The surface this antibody Fv covers belongs to a ferredoxin from Actinomycetes. It combines a short helical stretch with neighbouring loops and strands, and it offers acidic side chains, aromatic rings and exposed backbone.

The target sequence: MSLGIEISEKCSGHGRCYVLEPGLFEPDDEGYAVALRTAVTGEADCASARRAATACPEGAILLTEVG

The starting design: VH: EVQLVESGGGLVKPGGSLRLSCAASGFTFSKYWMSWVRQTPEKRLEWVATISPGGDETYFPDSVQGRFTISRDNAKNSLYLQMNSLRAEDTAVYYCARNFRGGLDRVIRSWGQGTTVTVSS VL: DIVMTQTPLSLSVTPGQPASISCKSSQSVVDEYGLSQLNWYLQKPGQSPQLLIYLALVRASGVPDRFSGSGSGTDFTLKISRVEAEDVGVYYCLQNLEYPLTFGGGTKVEIK

Backbone model:
Amino acid sequence: MSLGIEISEKCSGHGRCYVLEPGLFEPDDEGYAVALRTAVTGEADCASARRAATACPEGAILLTEVG
Amino acid sequence: EVQLVESGGGLVKPGGSLRLSCAASGFTFSKYWMSWVRQTPEKRLEWVATISPGGDETYFPDSVQGRFTISRDNAKNSLYLQMNSLRAEDTAVYYCARNFRGGLDRVIRSWGQGTTVTVSS
Amino acid sequence: DIVMTQTPLSLSVTPGQPASISCKSSQSVVDEYGLSQLNWYLQKPGQSPQLLIYLALVRASGVPDRFSGSGSGTDFTLKISRVEAEDVGVYYCLQNLEYPLTFGGGTKVEIK
């Protein structure tokens, strides 16, 4: 299973995703989240991506199933 | 690049007034919370004031509440601190600061070079 | 008001050795999202303060990876894995959970 990762314009820069999942997300110069990868595979990484998306208060992390 | 340039510091007697200015450039000034922070001669840092992007929310510690006013002119990219009824303990270097925007808007991100205010007889 | 207590007041470090600075708050600085609203700043000699760490854990852009933050709630640590000459100055913690925003008293780091 693979998930595509996109960060939408709704991001307000709370920092929850990159504190929670620093292996998948990092801050930019303004504190907004940036995905380190555009896709992840495997159960562990997909679970991490879903945790980050659920924790985002604006719903700014968009996950799409691939293939 | 973000630039914050303070001005208006000087020597003033107790009970006097002084207005500090901060000229901002290199970012969209009107989108950011802005702060003033001062550093005493003993090198202690003290937060002095914060103002919202629109200018409609302001916050102060008790030590300056009622004596200091923070304001901004978004058309001129300028932040101001009006200081009235000055006391010797207000002697400090005053820094203009830009906070992050969004959910981190109480995190002070960038600091100017400071302007010195000395309150002495 | 949340009181921030830093220790030690100063420390003298041999170049290349680690350093550790403590910051303790009088009450929890954890926000509604479970994040600690705790920042670290460095003021080098003759300069204004610069942000090193925010949210207790996150390095600001441009900050070398020898700097790291840890802790949650009330007890926080800033570590420098290998102190360099450019790291001298005064380090401050700041809580930004609630107004008034409050700083620790500072920790002076110097090279011996």

Numbering runs sequentially along each chain. Binder residues carry VH or VL, and all others are the target's. At the outset, VH meets S12, E30 and G31, while VL covers H14, G15, the helical R16, Y18 and V19, and P27, D29 and P57. Every structure and outcome we discuss is a computed prediction, untested by experiment.

## Variant 1

We begin with F to K at VH position 100, G to T at VH 103, and Y to I at VL 54. The phenylalanine rests against E30, the glycine makes a backbone hydrogen bond with S12, and the tyrosine lies on Y18. The modelled interface deteriorates, and no reliable pose emerges. Lost aromatic packing or crowding near S12 could be responsible.

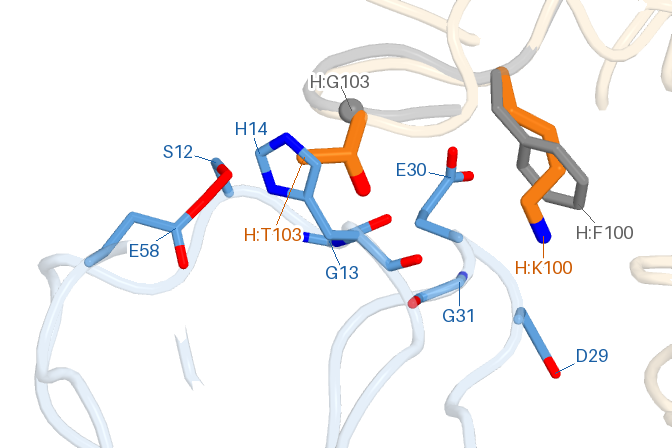
G to T at VH 103 and F to K at VH 100, overlaid on the earlier pose near S12, H14 and E30, with old side chains gray, new ones orange and target residues blue. Dashes in these pictures mark polar contacts in a single prediction; the text counts only contacts that most of the models share.

## Variant 2

Next come G to D at VH 102, Y to R at VL 33, and S to K at VL 61. The glycine grazes S12 and target Y32, the tyrosine engages H14, R16 and P57, and the serine hydrogen-bonds to D29. The modelled interface holds about level. The aspartate hydrogen-bonds to target Y32 and the lysine forms a salt bridge with D29, but the arginine gives up P57. VH R109 also replaces VH R98 as the salt-bridge partner of E30. Gains and losses may cancel.

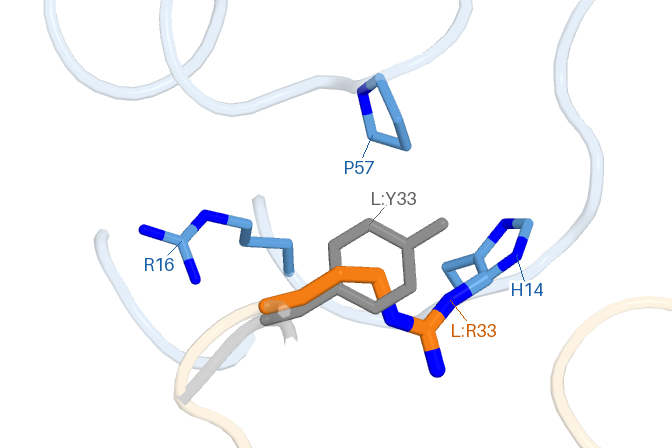
Y to R at VL 33, beside H14, R16 and P57.

## Variant 3

Here we have Y to N at VH 32, which leans on E30 and hydrogen-bonds to it, and G to S at VH 103, the backbone partner of S12. We see little change in the modelled interface. The serine adds hydrogen bonds to S12 and H14, while the asparagine hardly reaches E30, so one substitution may offset the other.

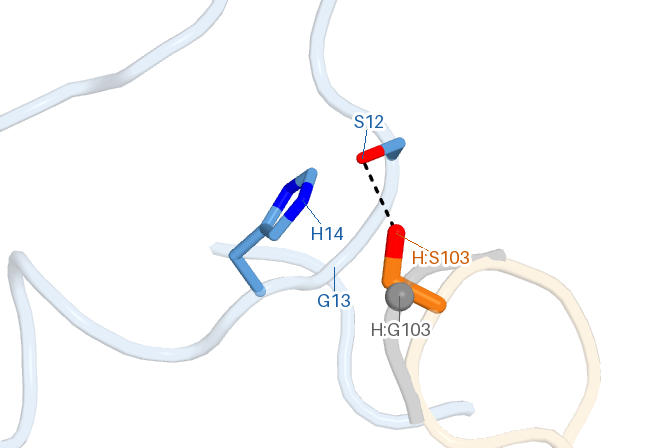
G to S at VH 103, with S12, G13 and H14.

## Variant 4

Now take R to F at VH 101, R to P at VH 109, and L to R at VL 35. The arginines brush target Y32 and D29 respectively, and the leucine covers G15, R16 and V19. The modelled interface deteriorates, leaving the pose uncertain. Proline might distort the loop, or the new arginine might repel R16.

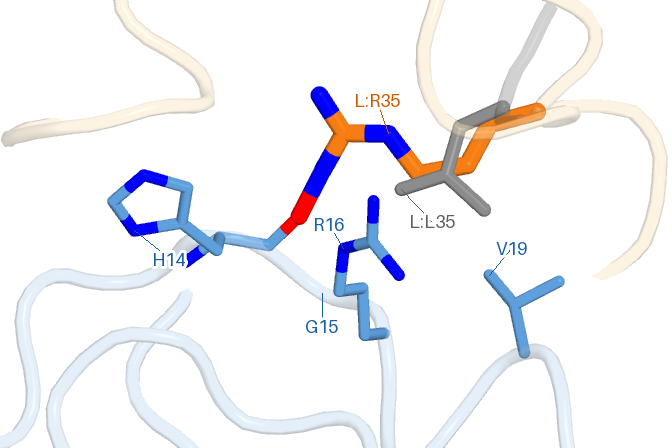
L to R at VL 35, near G15, R16 and V19.

## Variant 5

This variant makes only R to T at VH 101, where the arginine skims target Y32. The modelled interface stays much the same. Threonine settles against that ring, and VH R109 reaches the D29 backbone. Apparently the long, charged side chain is dispensable here.

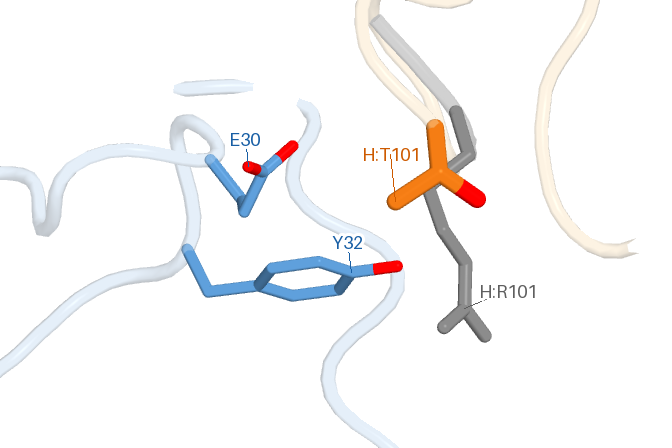
R to T at VH 101, with target E30 and Y32.

## Variant 6

G to S at VH 103 returns, with G to D at VL 34. The first glycine bonds to the S12 backbone, and the second lies at the fringe of R16. The modelled interface improves, and this becomes the running best. Serine keeps the backbone bond, nestles against S12 and H14, and hydrogen-bonds to both. The aspartate remains marginal, although its charge may suit R16. The contacts point to the serine, but it is never tested alone.

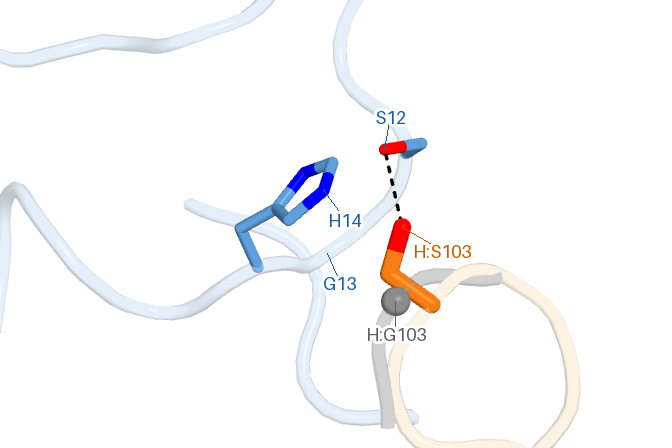
G to S at VH 103, alongside S12, G13 and H14.

## Variant 7

From there we try S to N at VH 103, which bonds to S12 and H14, and V to T at VL 58, which sits against Y18 and P27. The modelled interface deteriorates, with no dependable placement. Asparagine may be too large, or threonine too polar for the patch that valine covers.

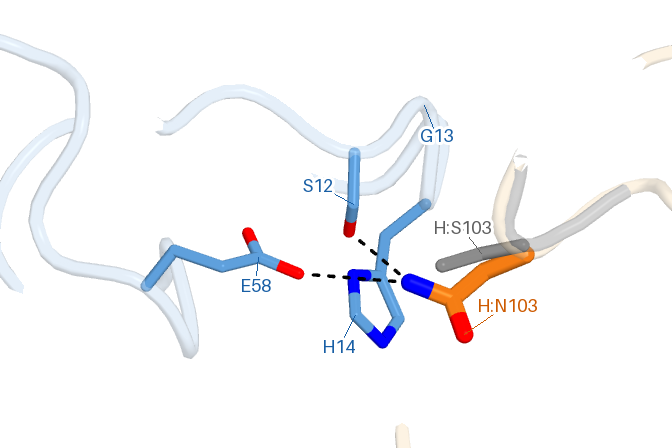
S to N at VH 103, near S12, H14 and E58.

## Variant 8

Consider S to Y at VH 103, again at S12 and H14, with L to I at VL 35, which touches R16 and V19. Again the modelled interface deteriorates and the pose is unresolved. Tyrosine retains a hydroxyl, but its ring probably cannot fit where serine does. The isoleucine may contribute too.

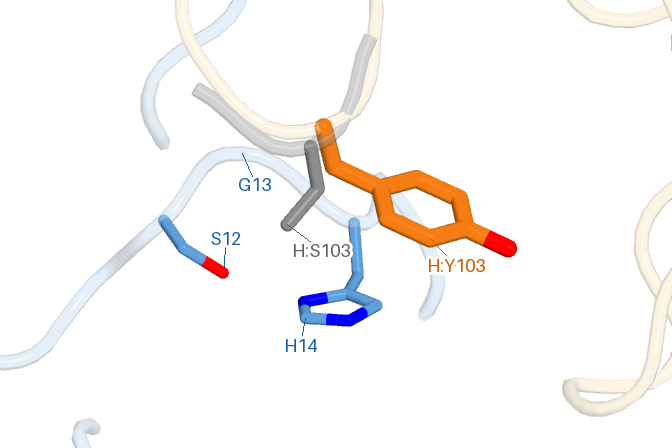
S to Y at VH 103, beside S12, G13 and H14.

## Variant 9

This variant combines S to H at VH 103, L to R at VL 55, and S to H at VL 61. The old residues contact S12 and H14, G15 and V19, and D29, respectively. The modelled interface deteriorates sharply, yielding no trustworthy pose. Bulk at either serine site and a charge against hydrophobic V19 are all plausible causes.

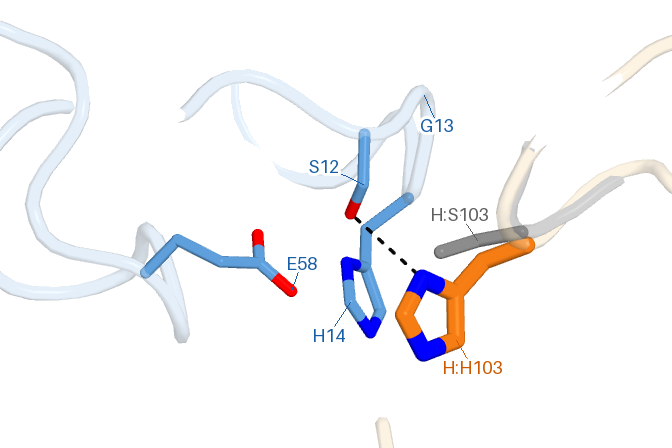
S to H at VH 103, near S12, H14 and E58.

## Variant 10

Both substitutions here are in VL: Y to L at position 33 and Y to W at position 54. The first tyrosine engages H14, R16 and P57, and the second lies against Y18. The modelled interface deteriorates. Leucine preserves the packing and the backbone bond to R16 but cannot hydrogen-bond to H14. Tryptophan gains a hydrogen bond to Y18 and reaches P27, while VL S61 loosens against D29. The missing bond to H14 may matter, or the larger ring may fit awkwardly.

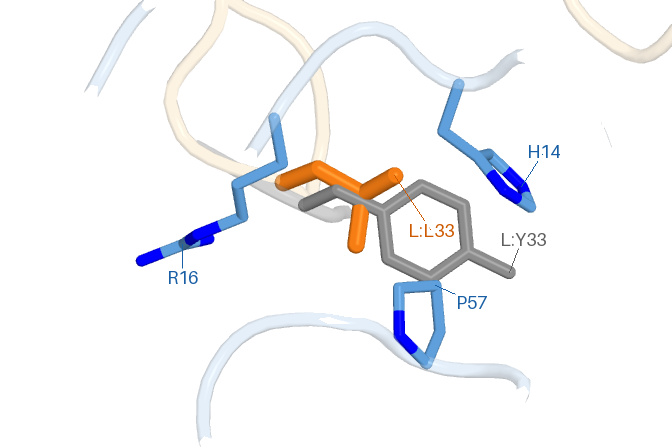
Y to L at VL 33, with H14, R16 and P57.

## Variant 11

We turn to F to Y at VH 100, whose ring rests on E30. The modelled interface improves, so we carry the tyrosine forward. It stays on E30 and extends to G31, while VH L104 meets G31 and VH R109 bonds to the D29 backbone. The hydroxyl shows no hydrogen bond to the target, so it may help by settling the loop in polar surroundings.

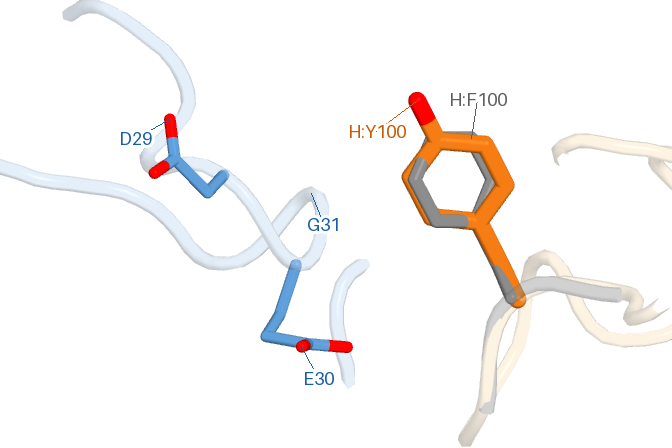
F to Y at VH 100, beside D29, E30 and G31.

## Variant 12

Next are R to K at VH 101, L to S at VL 35, and L to V at VL 57. The arginine grazes S12, E30 and target Y32. VL L35 lies against R16 and V19, and VL L57 scarcely reaches V19. With these the modelled interface improves, and all three enter the running best.

Serine hydrogen-bonds to R16, VL D34 gains a backbone hydrogen bond with R16, and valine closes against V19. The lysine stays peripheral, while VH Y100 slips from G31 and VL Y54 from Y18. Polar partners for R16 with nonpolar cover for V19 may explain the gain, though no substitution is isolated.

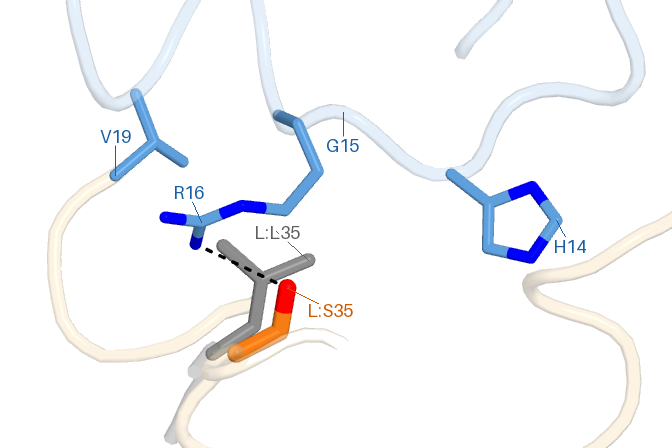
L to S at VL 35, with G15, R16 and V19.

## Variant 13

Now we make S to I at VH 103 alone, replacing the serine that bonds to S12 and H14. The modelled interface deteriorates severely, and no convincing pose remains. This time the position itself is responsible. Isoleucine is branched and lacks a hydroxyl. Since glycine also lacks one and is tolerated, crowding seems the likelier cause.

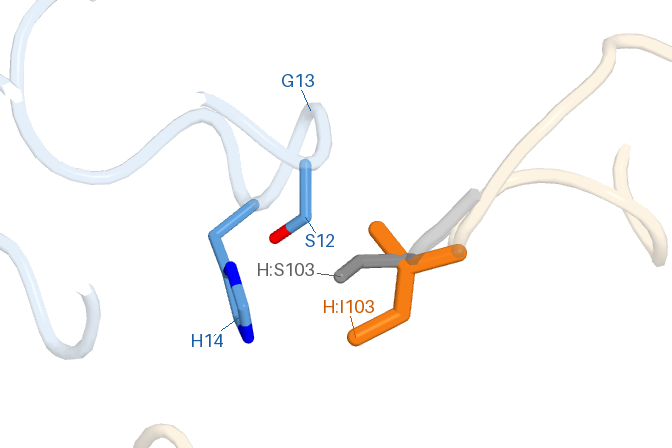
S to I at VH 103, near S12, G13 and H14.

## Variant 14

Here VH takes K to D at position 31, which has no lasting target contact, and G to A at position 102, which brushes S12 and target Y32. The modelled interface improves, and both are kept. Alanine fits against S12 and VH L104 reaches G13, although VL L55 leaves G15. The methyl group may fill a small gap or steady the loop. Contacts reveal no role for the aspartate.

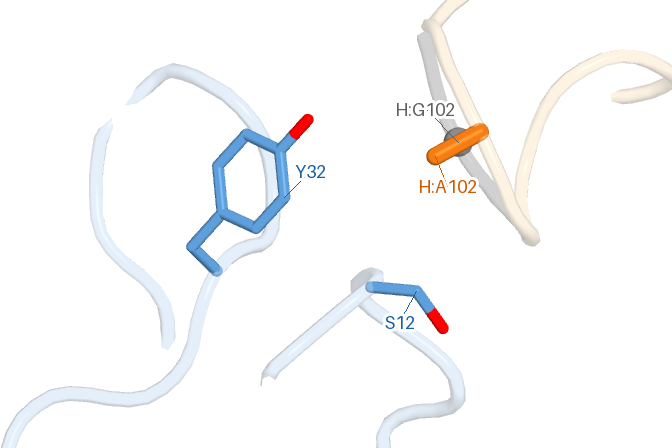
G to A at VH 102, with target S12 and Y32.

## Variant 15

We try Y to I at VH 100, S to P at VH 103, and Y to A at VL 54. The first tyrosine rests on E30, the serine bonds to S12 and H14, and the second tyrosine skims Y18, P27 and G31. The modelled interface deteriorates badly, and the pose cannot be trusted. Proline has neither a hydroxyl nor a backbone NH to donate, and the lost rings may compound the damage.

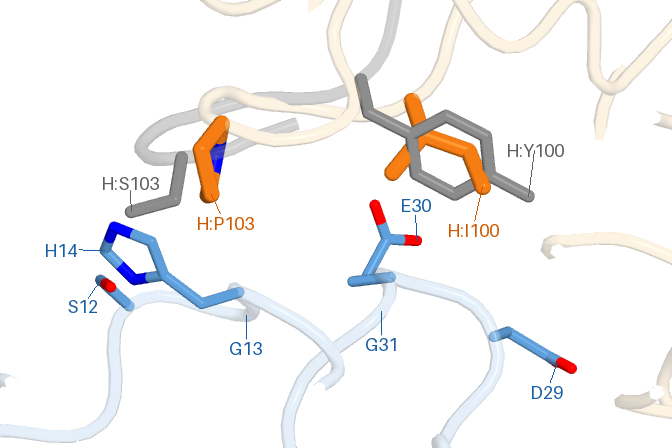
S to P at VH 103 and Y to I at VH 100, near S12, H14, E30 and G31.

## What this target wants

Variant 14 is the overall best, with a confidently predicted interface that is far better than the starting one. It carries D31, Y100, K101, A102 and S103 in VH, and D34, S35 and V57 in VL.

The final design: VH: EVQLVESGGGLVKPGGSLRLSCAASGFTFSDYWMSWVRQTPEKRLEWVATISPGGDETYFPDSVQGRFTISRDNAKNSLYLQMNSLRAEDTAVYYCARNYKASLDRVIRSWGQGTTVTVSS VL: DIVMTQTPLSLSVTPGQPASISCKSSQSVVDEYDSSQLNWYLQKPGQSPQLLIYLAVVRASGVPDRFSGSGSGTDFTLKISRVEAEDVGVYYCLQNLEYPLTFGGGTKVEIK

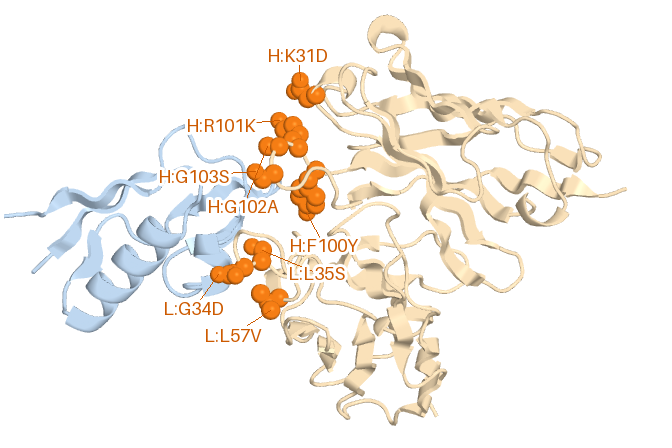
The final complex, with the target pale blue, the binder pale orange and side chains that differ from the start as orange spheres.

The predictions favor small residues against the target's S12 to H14 loop: alanine at VH 102 and, above all, serine at VH 103, with VH L104 covering G13 and G31. Around D29 and E30, they favor tyrosines at VH 32 and 100, with VH R109 and VL S61 as polar partners. Along the helix, the favored design gives R16 hydrogen bonds through VL Y33, D34 and S35, while VL Y33 also covers H14 and P57. Nonpolar VL L55, V57 and V58 lie over V19, Y18 and P27.

The clearest thing to avoid is anything larger or more rigid than serine at VH 103. The predictions also argue against removing the ring at VH 100 or placing arginine at VL 35 or 55, though those substitutions appear only in combination with others.